Mutations in a minibinder against bacterial ribosomal protein bL9

The binder covers a surface of the bacterial large ribosomal subunit protein bL9 made of several strands and nearby loops, where exposed aromatic and aliphatic side chains lie beside polar and charged ones. All structures and binding effects described here are computational predictions, and none is a laboratory measurement.

Target sequence: MKIILTADVDAVGNAGDVVEVKDGYARNFLLPRSVALIANKRNMAVYEKDRRQREAQHARETRDAESQAEALKEVSCNVAVRAGEEDRIFGSVTAQQIAVALSDLGFDIDRRDIELEEPIRALGVYDVPIRLYAGVKVSVKVWVVRE

Starting binder sequence: PVVEYTMEELERMMREVEELMRMYMRAAKGGKKGKDRAPIQIAKLQIRLLQRMMERQRRRQRRRRRRQ

The predicted pose of the binder on its target:
Amino acid sequence: MKIILTADVDAVGNAGDVVEVKDGYARNFLLPRSVALIANKRNMAVYEKDRRQREAQHARETRDAESQAEALKEVSCNVAVRAGEEDRIFGSVTAQQIAVALSDLGFDIDRRDIELEEPIRALGVYDVPIRLYAGVKVSVKVWVVRE
Amino acid sequence: PVVEYTMEELERMMREVEELMRMYMRAAKGGKKGKDRAPIQIAKLQIRLLQRMMERQRRRQRRRRRRQ
Repeated sequence: MKIILTADVDAVGNAGDVVEVKDGYARNFLLPRSVALIANKRNMAVYEKDRRQREAQHARETRDAESQAEALKEVSCNVAVRAGEEDRIFGSVTAQQIAVALSDLGFDIDRRDIELEEPIRALGVYDVPIRLYAGVKVSVKVWVVRE
Repeated sequence: PVVEYTMEELERMMREVEELMRMYMRAAKGGKKGKDRAPIQIAKLQIRLLQRMMERQRRRQRRRRRRQ
């Protein structure tokens, strides 16, 4: 019996492989566990279509992340704070506050993806790295200004 | 960590903010009270910050010359 593997199976093959196996092994082990399909013309076409769709979706999401990164390069993220002597601020600017400021600019960024090693405690201009989908990264200028 | 900008970098940022402020002022030209002026206010805060950073950079340069 010919089958298409839909998952990696030890000693049989990798996902996407078309292999010949004993009928009992296919019927009693591989097919009931949903790690293979019967290798007929219909199932092969469905499997290949689904694979292409997943690849196309990933490519679209990667392009979208790259477009977002280009938009973020042009943005100034402003955080107005109260400050004391020598440009020291009262309190700190955290990744959460930066996430809120970016949300106000139309960018929905999770605070955990804002790579701020420690809270900002002084006025200044900071280059803050942000992780996006598919390993895409960008730095955003964060302006910590006196209110 | 504190990012130290060169005087050249600070001057470039100043030109960019001033250009943005001019753009916002032209867009608000002829506007009545109540028009959104928040972008102009933000640009003024950014200019004040850059002025302080440039003054600090000039003071550092003066201290280094005295120690040489």

The 68-residue binder has an N-terminal loop and two helices. Its loop meets target V125, helix 1 meets target W143, and helix 2 extends across the strands from target N78 to the loop residue D87. All mutations are in the binder, and each variant is compared with the parent sequence, the best design up to that point.

The predicted interface after P1S is about as stable as before. The terminal proline only grazes target E118 and Y126, and serine keeps a faint contact with Y126, so there appears to be little to lose.

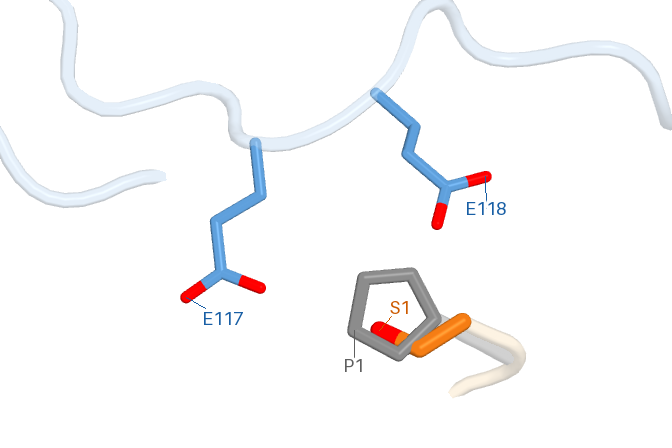
P1S near target E117 and E118, with the old side chain gray, the new one orange and target residues blue. Only one of the repeated predictions is pictured each time, with dashes for its possible hydrogen bonds; some don't hold up in repeat predictions, and the text doesn't count them.

Relative to the parent sequence, I42L/L50H is predicted to bind far worse. In helix 2, I42 rests against target N78 and L50 against target W143, but the variant cannot be placed reliably. A polar histidine may suit the tryptophan less well than leucine does, although either mutation could be responsible.

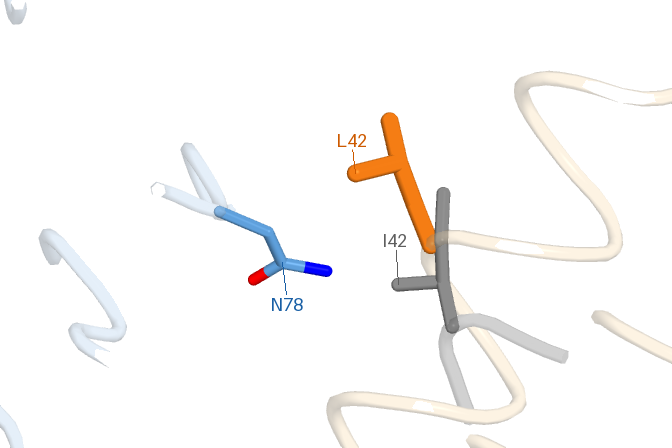
I42L beside target N78.

The L45F/L49M variant is expected to associate much less readily. Binder L45 lies against target V145, while L49 covers L123, G124 and V145. The variant has no dependable bound model. Reshaping side chains on adjacent helical turns may spoil their joint fit, even though both remain hydrophobic.

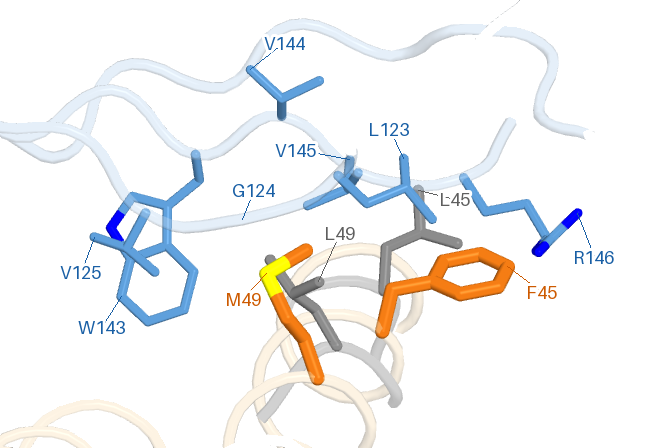
L45F/L49M with target L123 to V125 and W143 to R146.

The modelled interface after Q46V/L49Y is far less stable, and its geometry is uncertain. Binder Q46 hydrogen-bonds to target N78 and lies against W143. Valine cannot make that side-chain bond, and tyrosine may be too bulky for the space L49 fills beside target G124. The two effects cannot be separated.

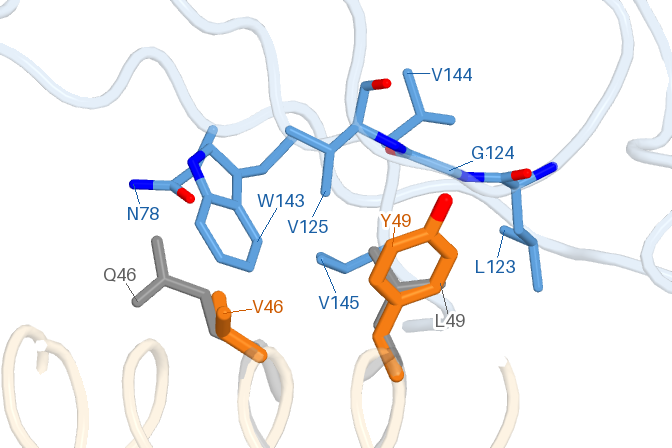
Q46V/L49Y laid onto the earlier design's pose, with target N78, L123 to V125 and W143 to V145.

R65G probably binds about as well as the parent sequence in the prediction. Near the end of helix 2, neither arginine nor glycine makes a lasting target contact, which may explain why a residue that disfavors helices is tolerated.

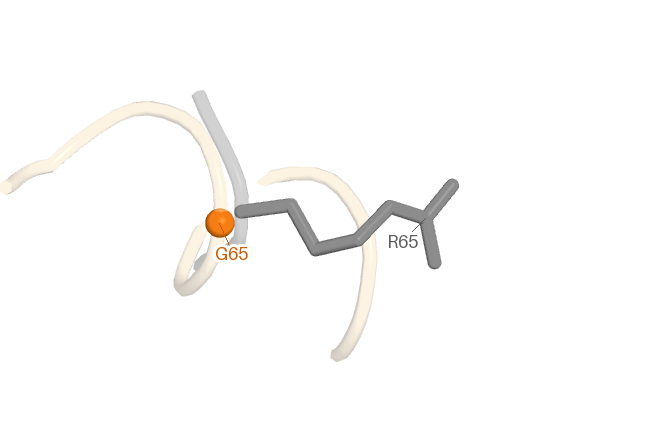
R65G, with no target residue close enough to be drawn.

The R52K variant is predicted to associate less readily. Binder R52 both lies against target D87 and forms a salt bridge with it. Lysine keeps the bridge but loses the close fit, and its positive charge sits near target R146. Charge alone therefore seems insufficient, and arginine's broad, flat guanidinium group may suit this site better.

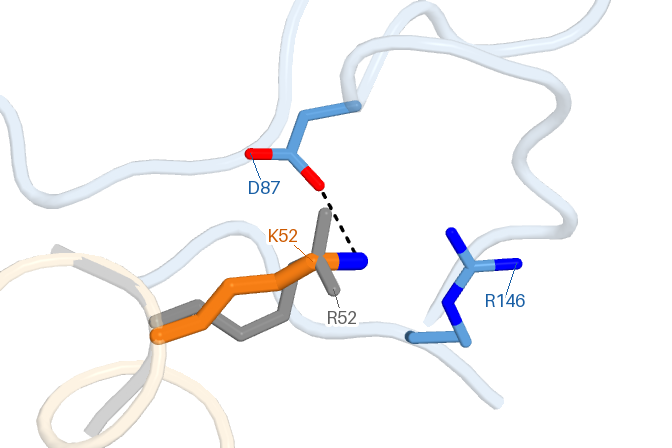
R52K with target D87 and R146.

The computed interface after Q46K is more stable. Lysine preserves glutamine's hydrogen bond to target N78 and its contact with W143, and adds a hydrogen bond to S76. Its long carbon chain can plausibly lie along the tryptophan while the amino group reaches both polar partners. This variant becomes the parent sequence.

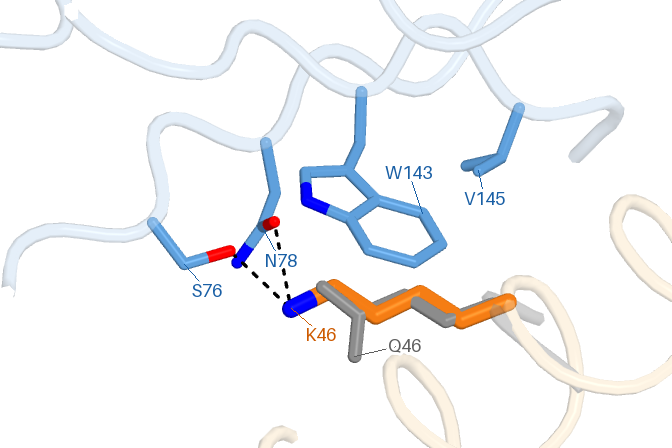
Q46K with target S76, N78, W143 and V145.

Compared with that parent, Y5K/K46V is predicted to bind far worse and has no reliable placement. In the parent, loop residue Y5 touches target V125 and hydrogen-bonds to D127. The variant removes this ring together with the amino group that bonds to target S76 and N78, so it may weaken two separate anchors.

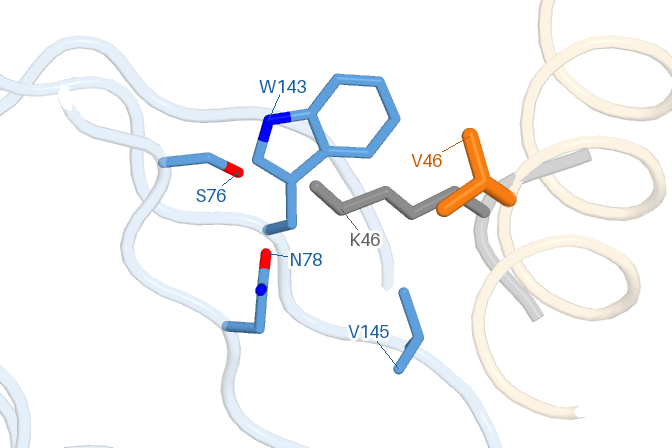
K46V laid onto the earlier design's pose, with target S76, N78, W143 and V145.

The L45F variant is expected to associate much less readily. Leucine contacts target V145 and R146, whereas phenylalanine keeps only R146. Binder I42 also loses target N78 and L49 loses V145, although Y5 gains a contact with D127. The larger ring plausibly displaces helix 2, and this mutation alone could account for the earlier L45F/L49M result.

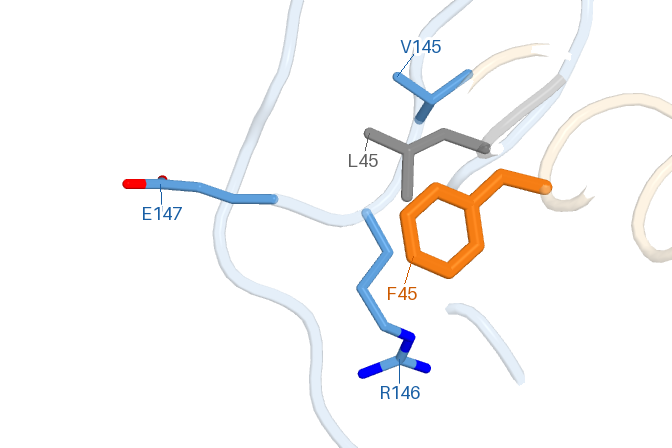
L45F with target V145, R146 and E147.

The predicted interface after Y5V/L45I is far less stable. V5 only brushes target V125 and D127, without tyrosine's hydrogen bond, and I45 keeps V145 but loses R146. Binder V2 gains contact with target Y126, but the I42 contact with N78 and the L49 contact with V145 disappear. Like charges also approach, binder E9 near target D127 and binder R12 near target K141. This suggests a shifted interface, which either mutation could cause.

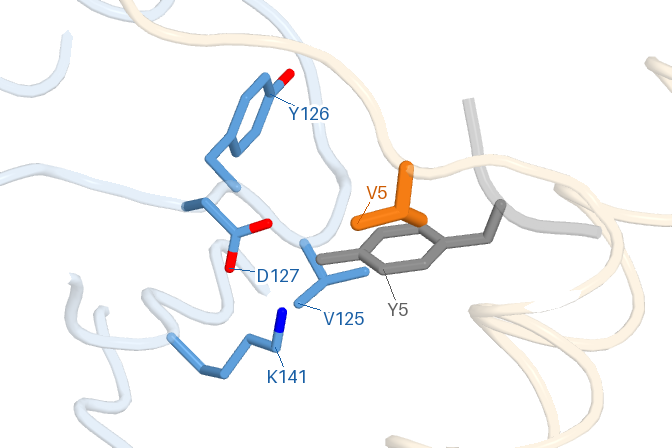
Y5V with target V125, Y126, D127 and K141.

Relative to the parent sequence, P1W/I42N is modelled as binding far worse. Tryptophan settles against target L116, I120 and Y126, where proline makes only marginal contact with L116 and Y126. Asparagine, however, scarcely reaches target N78, and binder R52 comes near the like charge of target R146. Losing isoleucine's nonpolar bulk may outweigh the terminal gain, though the tryptophan could itself pull the binder out of position.

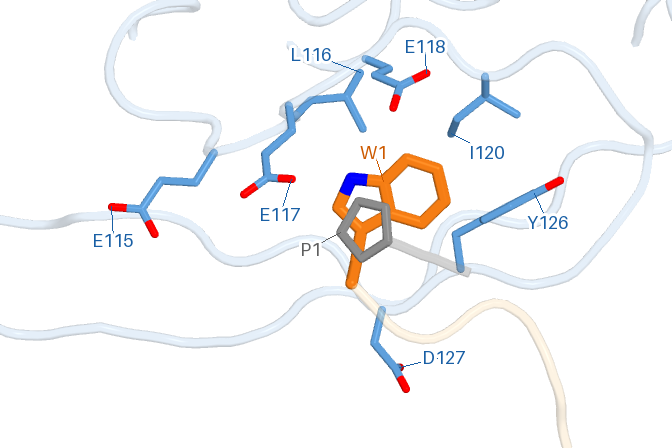
P1W with target E115 to E118, I120, Y126 and D127.

The V2Y variant is predicted to associate about as readily as the parent sequence. Tyrosine turns valine's glancing contact with target Y126 into a fuller one. The contacts do not explain why this brings no benefit, and the mutation is not retained.

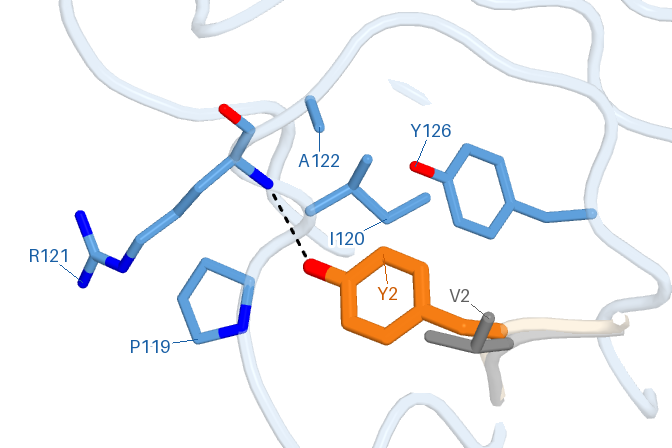
V2Y with target P119 to A122 and Y126.

The computed interface after K46L/R52K is far less stable, with no trustworthy bound arrangement. Leucine cannot reproduce the hydrogen bonds from K46 to target S76 and N78, and R52K alters the partner of target D87. R52K is already unfavorable alone in the starting design, and the greater loss here suggests that K46L adds to it.

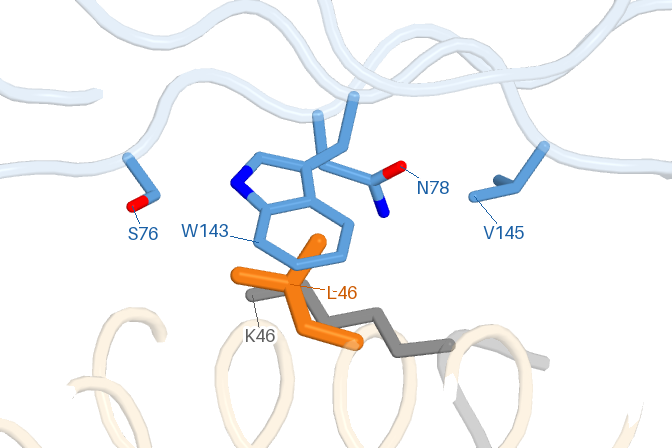
K46L with target S76, N78, W143 and V145.

P1S/L20E is expected to bind much like the parent sequence. Serine gives up a weak contact with target L116 and still skims Y126. Position 20 in helix 1 makes no persistent target contact as leucine or glutamate, so the new charge probably lies outside the interface.

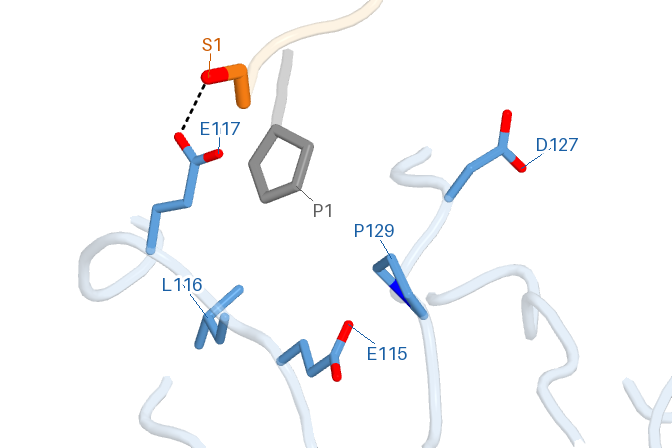
P1S with target E115 to E117, D127 and P129.

The V2P/L45A variant is predicted to associate more readily. Proline fits against target Y126, which valine only grazes, and alanine keeps V145 while releasing R146. Binder V3 gains a backbone-to-backbone hydrogen bond with target V125 and a contact with Y126. Binder L49 trades target V145 for W143, and binder V17 leaves W143. Proline may stiffen the loop in a shape that pairs with the target strand, and alanine may let helix 2 settle differently, but neither mutation is tested alone. Both join Q46K in the parent sequence.

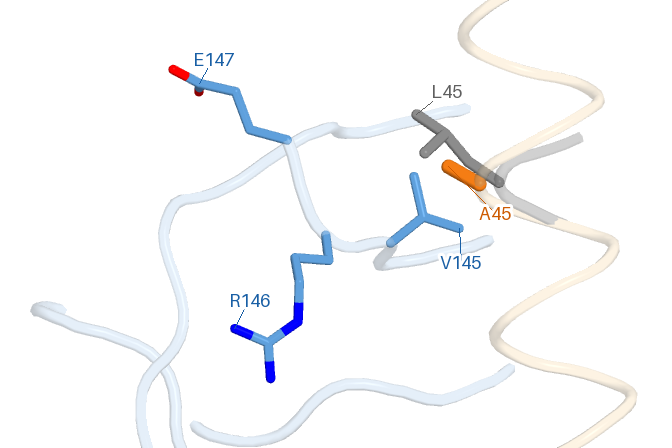
L45A with target V145, R146 and E147.

The modelled interface after P1S/R64S is about as stable as that of the new parent. Position 1 remains at the fringe of target Y126, and position 64 in helix 2 has no sustained target contact with either side chain. Both sites again appear peripheral.

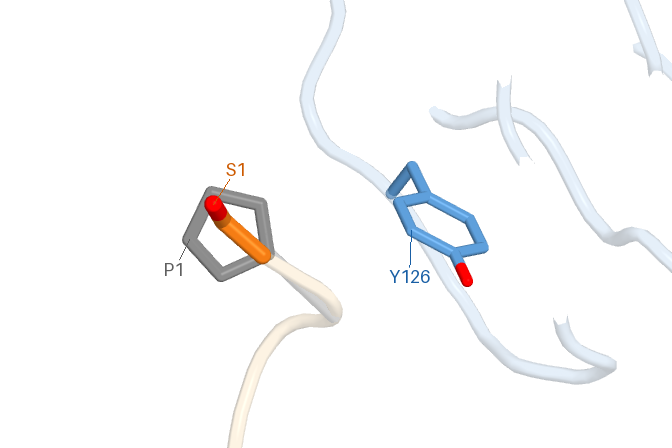
P1S beside target Y126.

Relative to the parent sequence, M13F is predicted to bind worse. In helix 1, phenylalanine keeps methionine's contact with target W143 and adds K141, but binder V3 loses target Y126 and L49 loses W143. The rigid ring may disturb neighbors that flexible methionine accommodates.

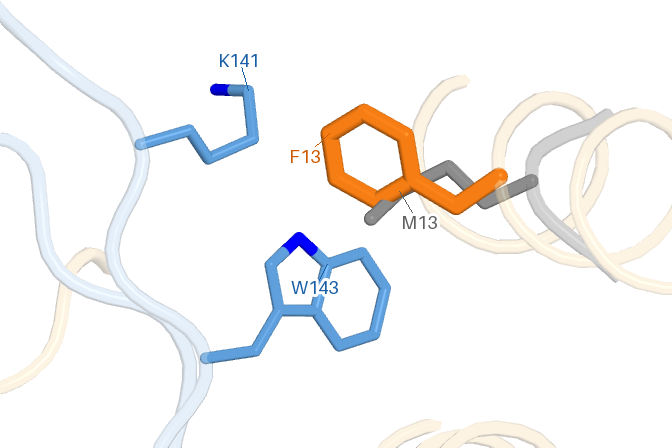
M13F with target K141 and W143.

The best design overall is V2P/L45A/Q46K, which has a confidently modelled interface and is predicted to bind better than the starting design.

Final binder sequence: PPVEYTMEELERMMREVEELMRMYMRAAKGGKKGKDRAPIQIAKAKIRLLQRMMERQRRRQRRRRRRQ

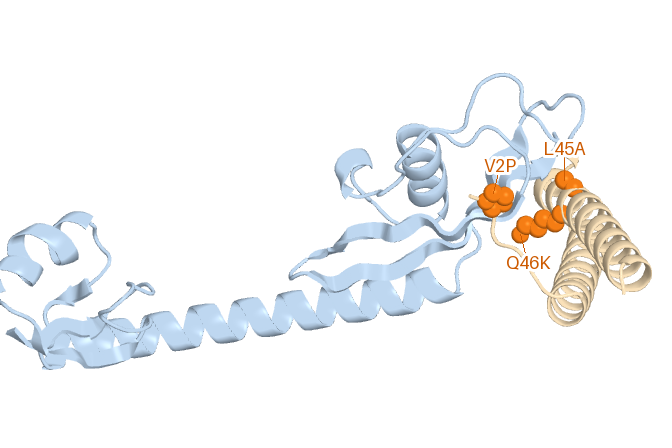
The final complex, with the target pale blue, the binder pale orange and side chains that differ from the start as orange spheres.

The predictions favor a nonpolar center around target W143, supplied by binder M13, L49, L50 and the carbon chain of K46, with L49 also covering target L123 and G124. Polar anchors flank it. Position 46 favors a long hydrogen-bond donor that reaches target S76 and N78, and position 52 favors arginine over lysine at target D87, which also forms a salt bridge with binder R56. In the favored loop, P2 meets target Y126, V3 pairs with the V125 backbone and Y5 rests on V125. Alanine suffices opposite target V145, at least alongside P2. Keeping I42, Y5, L49 and L50 is prudent, although they are changed only in double mutants.

The predictions disfavor phenylalanine at binder positions 13 and 45, and every variant with a purely nonpolar residue at 46 fares poorly, though each carries a second mutation. Positions 20, 64 and 65 tolerate the changes tried, as position 1 does serine. Added bulk is best avoided where it would cost the existing fit around target W143, V145 and N78.